# Mutating a nanobody against a DUF4911 protein

A glutamate sits on a helix at one edge of this binding site, offering hydrogen bonds beside a stretch of greasy and aromatic side chains. It belongs to the target, a DUF4911 domain-containing protein from Nitrospinota. Computation supplied every structure here and every judgement of whether binding rose or fell, and nothing was measured.

Target sequence: MTTAPTETVQLRYEVETKDIAYIVSIFECYENFAIVRTIDRSRGWIELITAPHFVEETITMMKALASEISLRRIEDSES

Starting nanobody: QVQLQESGGGLVQAGGSLRLSCAASGSIFSLYAMGWYRQAPGKEREFVATILARGATLYADSVKGRFTISRDNAKNTVYLQMNSLKPEDTAVYYCAVLVALDEYGTDYEKYWGQGTQVTVSS

Folding the sequences together gives this model.
């Protein structure tokens, strides 16, 4: 079992598939140190991988995006 | 091809104000995000502010309440109004824009300005 790098936080969202590239491009553009990973493309499930220090900024960026595109945070009920 | 023209930097006293602008020109299908980064000597480049295609704004905590980002879509121009400037705001400020390369938004390109110096004296 490969251990992940320490001190990362995963934030999960459901988005429309057409908006995934836009979201990826935003995080690449602004270097918030969050990496976007697609969990399930057909369901529009993505994961933002970020350092604990940047969690609040990442959430704030996603809230701003929510005012422009359809997205919602997925609760991690299976953790 | 996209070109960025930055202006508005300079020297200002603490407590003062400056307004930066960045105009994008060239073959632009759509401007999806426009914003600013800054880099002070000996420090890593840091995010300052961005404004998204429909007007949503984001700010770094260090500038909230003092800086205001806005855009004029007719001119493809982003502005950063910097008020209540502090010596720690001294940095080179870089405009960054995210340009859509097709009508469906499936291909994007980031462009950077050359940077403009902001110096805040105490």
């Amino acid at each position: 079992m490969t251990t992940a790098p320490t001190e990362t936080v995963q934030l999960r969202y459901e988005v429309e598939t057409k908006d995934i590239a836009y979201i990826v491009s935003i995080f690449e553009c602004y270097e918030n140190f969050a990496i976007v990973r697609t969990i399930d493309r057909s369901r529009g499930w993505i994961e933002l991988i970020t350092a604990p220090h940047f969690v609040e900024e990442t959430i704030t960026m996603m809230k701003a995006l929510a005012s422009e595109i359809s997205l919602r945070r997925i609760e991690d009920s299976e953790s | 091809q996209v070109q960025l023209q930055e202006s508005g930097g300079g020297l200002v006293q603490a407590g003062g104000s400056l307004r930066l602008s960045c105009a994008a020109s060239g073959s632009i299908f759509s401007l999806y995000a426009m914003g600013w980064y800054r880099q002070a000597p000996g420090k890593e480049r840091e995010f300052v502010a961005t404004i998204l295609a429909r007007g949503a704004t984001l700010y770094a905590d260090s500038v909230k309440g003092r800086f205001t980002i806005s855009r004029d879509n007719a001119k493809n121009t982003v502005y950063l109004q910097m008020n209540s400037l502090k010596p720690e705001d001294t940095a080179v400020y870089y405009c960054a824009v995210l340009v859509a390369l097709d009508e469906y938004g499936t291909d994007y390109e980031k462009y950077w300005g050359q940077g403009t110096q902001v110096t805040v004296s105490s």

Residues are numbered sequentially along each chain, without an antibody numbering scheme, and all mutations are in the binder.

In the starting model, the nanobody's CDR2 loop hydrogen-bonded to that glutamate, Glu68, and lay against the target's Met61, Ala64 and Leu65. CDR3 covered the target helix running from Ala21 to Cys29. CDR1 reached the target's Tyr22 and Tyr30, while framework residues gathered around its Tyr30 and Glu31.

## A53P/L58V

With these CDR2 mutations, the nanobody was predicted to bind more tightly than the starting design. Pro53, which has no backbone NH, gave up alanine's hydrogen bond to the target's Glu68. Val58 kept leucine's contact with the target's Met61 but traded Ala64 for Thr60. Proline may have stiffened the loop, though neither mutation can be credited alone. Both were carried forward.

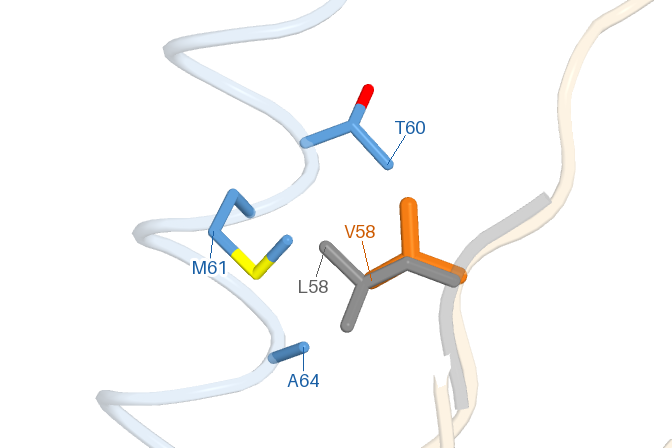
L58V beside the target's Thr60, Met61 and Ala64, with the old side chain gray, the new one orange and target residues blue. In every panel, a dashed line is a polar contact in that particular model; some don't hold up in repeat predictions, and the text doesn't count them.

## L52S/V97T

This pair greatly weakened predicted binding relative to the best design so far and was dropped. Leu52 in CDR2 had rested on the target's Ala64, Leu65 and Glu68, whereas Val97 in CDR3 only grazed its Tyr30. The mutant could not be placed reliably on the target. Replacing the well-packed leucine with a small polar serine seemed the likelier cause.

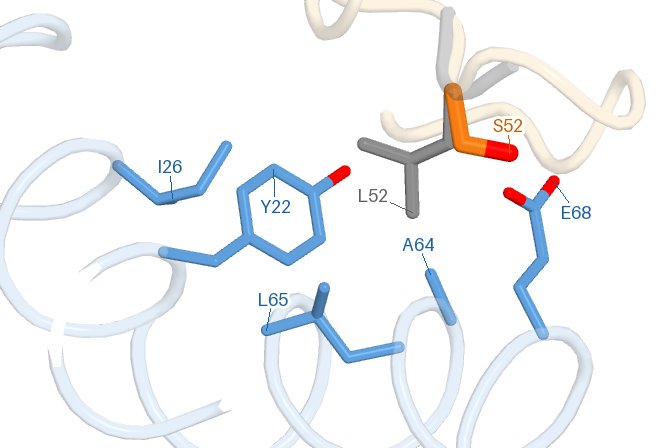
L52S laid onto the earlier pose, near the target's Ala64, Leu65 and Glu68.

## A33P/V58L

The computed verdict was an impaired binder, so neither mutation was kept. Pro33 in CDR1 extended alanine's contact with the target's Tyr30 to Tyr22 and Ile26, and Leu58 regained the target's Ala64. Elsewhere, the binder's Phe47, Ala56 and Leu98 lost contact with the target's Phe33, Ala64 and Tyr22, respectively. Local gains may have come at their neighbours' expense.

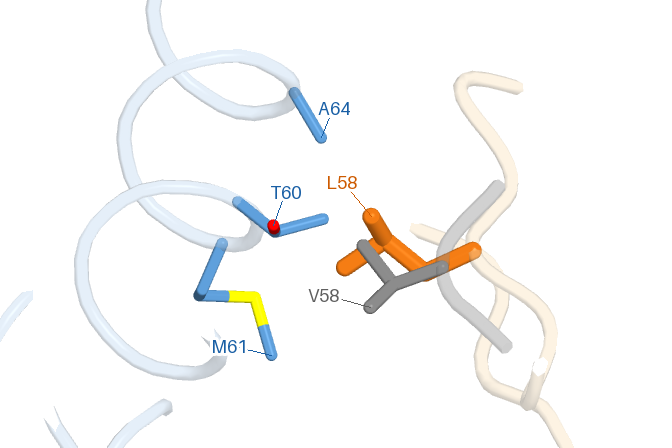
V58L with the target's Thr60, Met61 and Ala64.

## A56V/L98M

Against the best design so far, this mutant was expected to be much the weaker binder and was set aside. Ala56 in CDR2 had nestled against the target's Ala64 and Glu68, hydrogen-bonding to the latter through its backbone. Leu98 in CDR3 had met the target's Tyr22 and Ser25. No dependable complex emerged, so crowding by valine could not be separated from a poorer fit by flexible methionine.

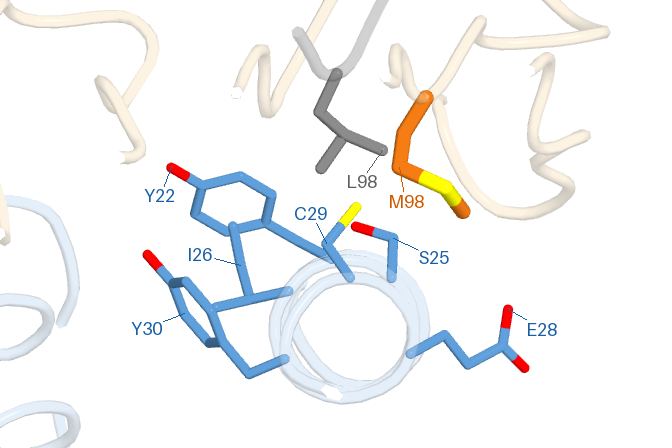
L98M near the target's Tyr22, Ser25 and Ile26.

## G35K/L52W

When these mutations were introduced, the predicted complex was far weaker, and they were discarded. Gly35 in CDR1 had only brushed the target's Tyr30, while Leu52 had sat against its Ala64, Leu65 and Glu68. The new binding geometry was uncertain. Lysine may have put a charge on a largely nonpolar surface, and tryptophan may have overfilled leucine's space.

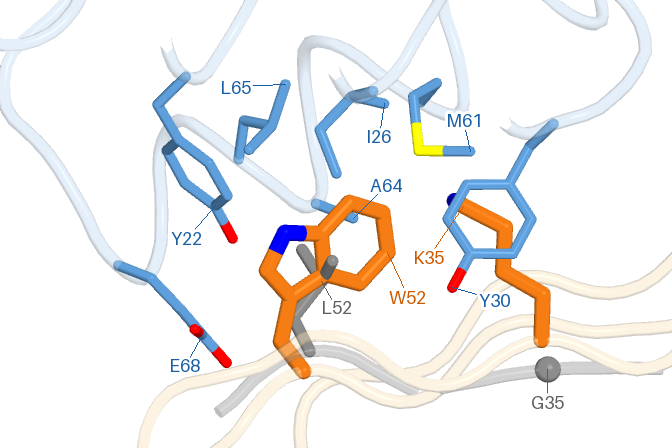
G35K/L52W laid onto the earlier pose, with the target's Tyr30, Ala64, Leu65 and Glu68.

## L52R/R54N

Modelled with the target, this CDR2 mutant seemed a far weaker binder and was not kept. It removed Leu52's hydrophobic packing and the side chain of Arg54, which had leaned on the target's Glu68 and formed hydrogen bonds with it. With no trustworthy pose, either loss could have been responsible.

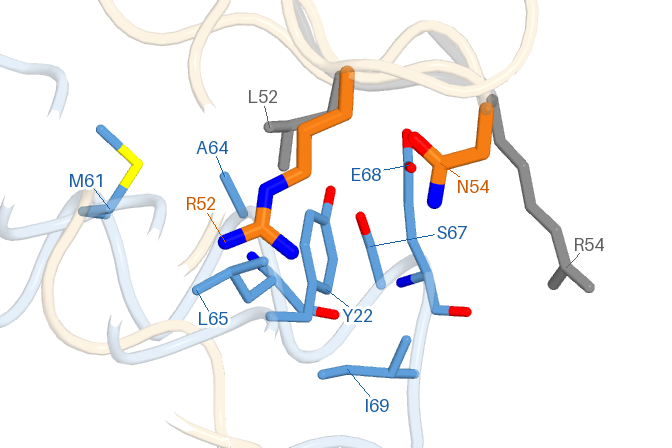
L52R/R54N laid onto the earlier pose, around the target's Ala64, Leu65 and Glu68.

## G35F

This mutant was predicted to bind much more tightly and became the best design so far. Where glycine had hardly reached the target's Tyr30, phenylalanine packed against its Cys29. The binder's Val58 also gained contact with the target's Tyr30, although Tyr37 lost its packing there and Phe47 left the target's Phe33. The nonpolar ring probably filled space that glycine had left empty.

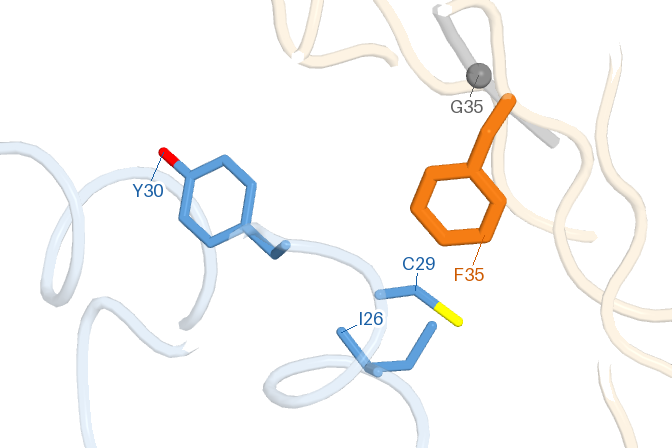
G35F beside the target's Ile26, Cys29 and Tyr30.

## L52A

Trimming Leu52 to alanine sharply weakened predicted binding, so leucine stayed. The model no longer settled on a reliable complex. Alanine is also nonpolar, which suggested that the position needed enough reach to meet the target's Ala64, Leu65 and Glu68.

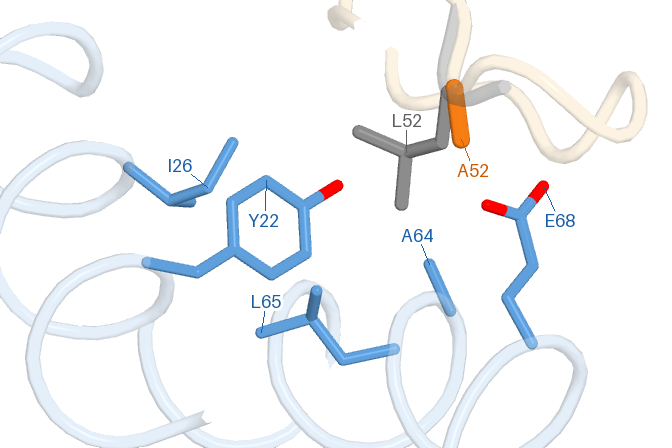
L52A laid onto the earlier pose, facing the target's Ala64, Leu65 and Glu68.

## L52R

Arginine alone gave a severely impaired binder in the prediction and was rejected. It might in principle have paired with the target's Glu68, but no convincing pose was found. Leucine had also covered the target's Ala64 and Leu65, a nonpolar patch that probably suited a long, charged side chain poorly.

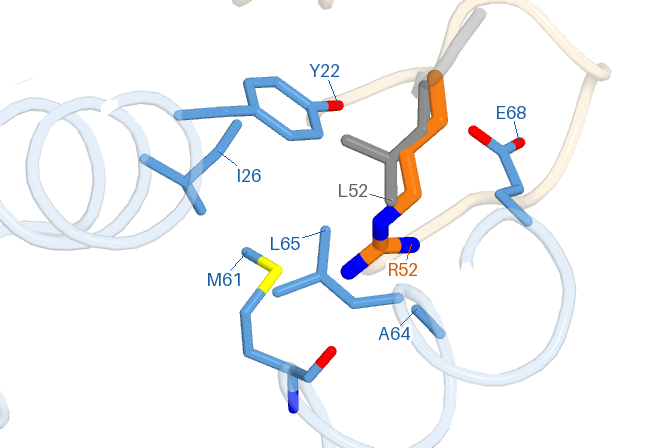
L52R laid onto the earlier pose, near the target's Ala64, Leu65 and Glu68.

## A56I/Y108R

Compared with the best design so far, this was expected to be a far weaker binder, and it was dropped. Isoleucine added branched bulk where Ala56 closely approached the target's Ala64 and Glu68. Arginine replaced the CDR3 ring that had lain across the target's Ala21, Tyr22 and Ser25. The mutant's placement was unreliable, and either mutation could explain the loss.

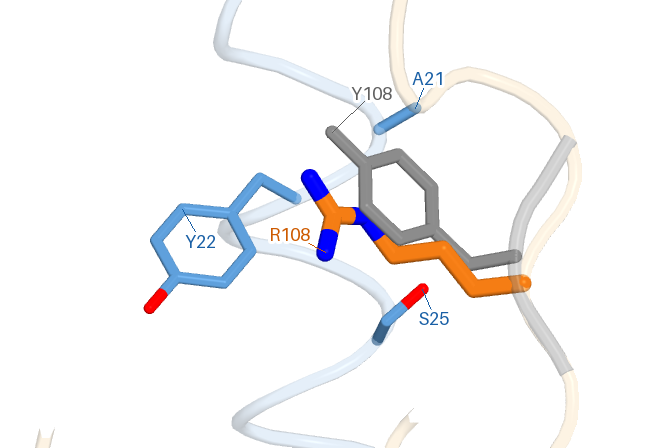
Y108R with the target's Ala21, Tyr22 and Ser25.

## L98V

With valine introduced, the computed complex was much weaker, so Leu98 was retained. Leucine had packed against the target's Tyr22, Ser25 and Ile26, whereas valine merely skimmed its Tyr30. The whole nanobody shifted, and its Tyr32, Phe47 and Val58 lost their packing on the target's Tyr22, Glu31 and Tyr30, respectively. Leucine's extra length apparently helped hold the orientation.

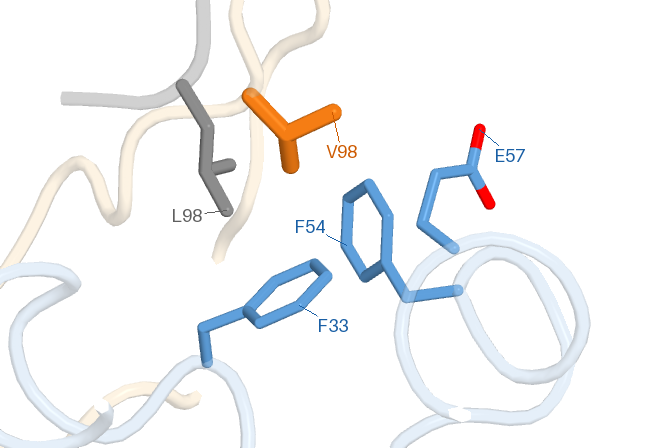
L98V with the old binder laid onto the new pose, showing the target's Phe33, Phe54 and Glu57.

## F35G/P53A

In the model, this double reversion appeared to bind far more weakly, and it was discarded. Gly35 made no lasting contact in place of phenylalanine's packing on the target's Cys29. Ala53 recovered its backbone hydrogen bond to the target's Glu68, and the binder's Asp61 moved away from the like-charged Glu57 of the target. Given the result for G35F alone, losing the ring probably outweighed both changes.

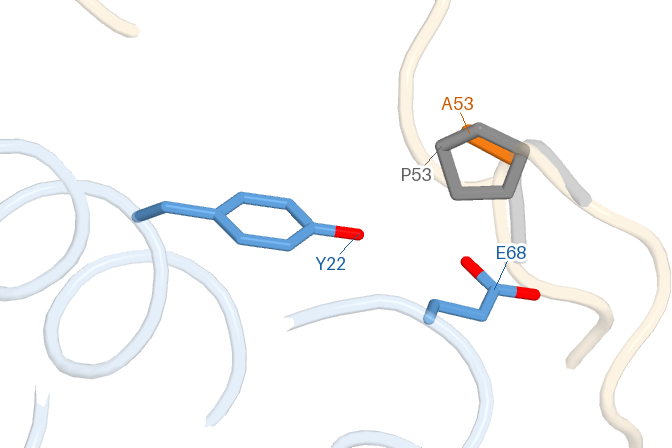
P53A near the target's Tyr22 and Glu68.

## T50D/Y108F

This mutant was predicted to bind much more loosely and was not carried forward. Asp50 in CDR2, like threonine, only grazed the target's Met61, and Phe108 kept tyrosine's contacts with the target's Ala21, Tyr22 and Ser25. The binder's Phe47 and Val58 lost their packing on the target's Glu31 and Tyr30. These modest changes hardly explained so large a drop, though partly burying aspartate's charge may have been costly.

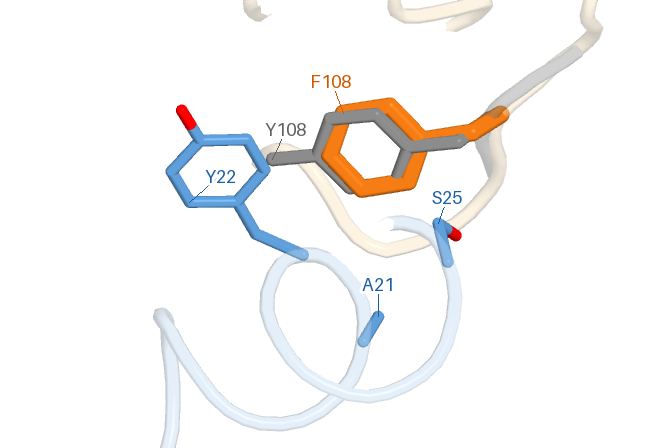
Y108F against the target's Ala21, Tyr22 and Ser25.

## F29G/Y32R

These CDR1 mutations strengthened predicted binding, giving a new best design so far. Neither phenylalanine nor glycine at binder position 29 touched the target consistently, and Arg32 packed on the target's Tyr22 as tyrosine had. The contacts therefore did not explain the gain. Arginine can interact favorably with an aromatic ring, but glycine might equally have let the loop adjust.

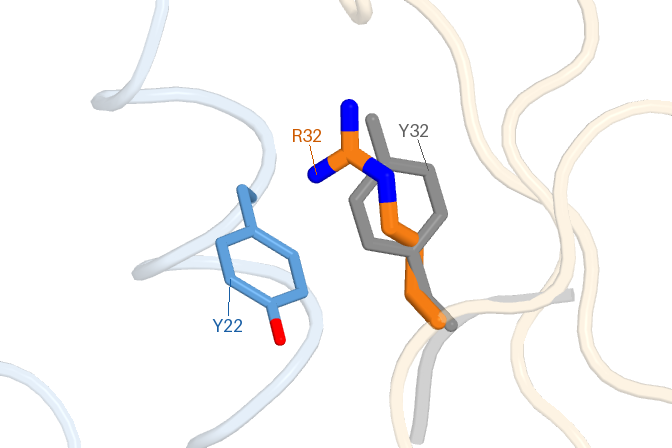
Y32R beside the target's Tyr22.

## R32Y/A56F

This mutant was computed to be a badly impaired binder, and both mutations were dropped. The restored Tyr32 made only glancing contact with the target's Tyr22. Phe56 packed on the target's Ser67 and Glu68 but lost alanine's contact with Ala64 and its backbone hydrogen bond to Glu68. The binder's Val58 also left the target's Thr60. The ring may have displaced CDR2, although its effect was not isolated.

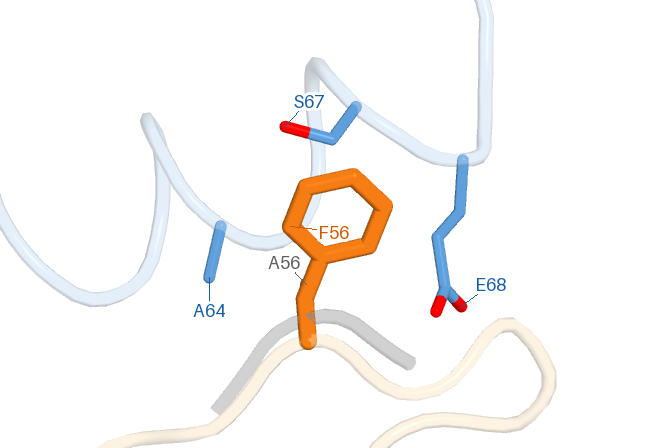
A56F near the target's Ala64, Ser67 and Glu68.

## F35H/G55I

Against the best design so far, this was expected to be much the weaker binder, so it was set aside. His35 still met the target's Cys29, and Ile55 in CDR2 kept glycine's backbone hydrogen bond to the target's Glu68. The binder's Tyr37 gained contacts with the target's Cys29 and Tyr30, while Val58 lost the target's Thr60. The contacts gave no clear explanation, but histidine is more polar than phenylalanine, and isoleucine may have strained the loop.

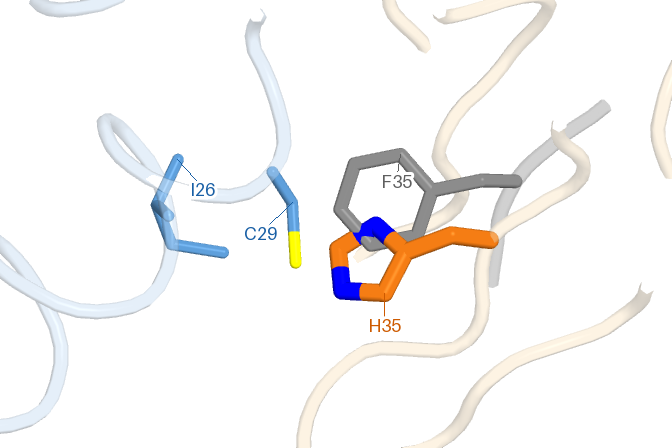
F35H beside the target's Ile26 and Cys29.

## What the target wants from a binder

The best design overall carried F29G/Y32R/G35F/A53P/L58V. Its interface was modelled with confidence, and it was predicted to bind far better than the starting nanobody.

Final nanobody: QVQLQESGGGLVQAGGSLRLSCAASGSIGSLRAMFWYRQAPGKEREFVATILPRGATVYADSVKGRFTISRDNAKNTVYLQMNSLKPEDTAVYYCAVLVALDEYGTDYEKYWGQGTQVTVSS

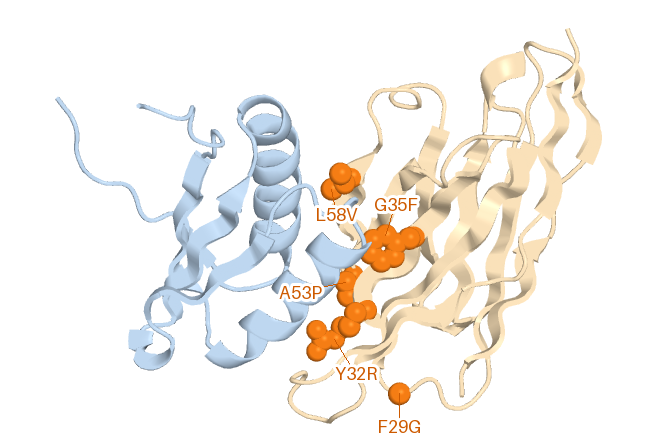
The whole final complex, with the target pale blue, the binder pale orange and the mutated side chains as orange spheres.

The predictions favored well-fitted hydrophobic side chains at three binder positions, each supported by a single mutation: Phe35 against the target's Cys29, Leu52 against its Ala64, Leu65 and Glu68, and Leu98 against its Tyr22, Ser25 and Ile26.

Evidence for the rest came from paired mutations and was less certain. It favored keeping Arg54, Gly55 and a small Ala56, whose backbones hydrogen-bonded to the target's Glu68, and Tyr108 across the target's Ala21, Tyr22 and Ser25. Pro53 with Val58, and Gly29 with Arg32, were favored as pairs.

The predictions argued against shortening either leucine or putting a charge at binder position 52. More tentatively, they disfavored bulk at positions 55 and 56, polar side chains at 35 and an acid at 50.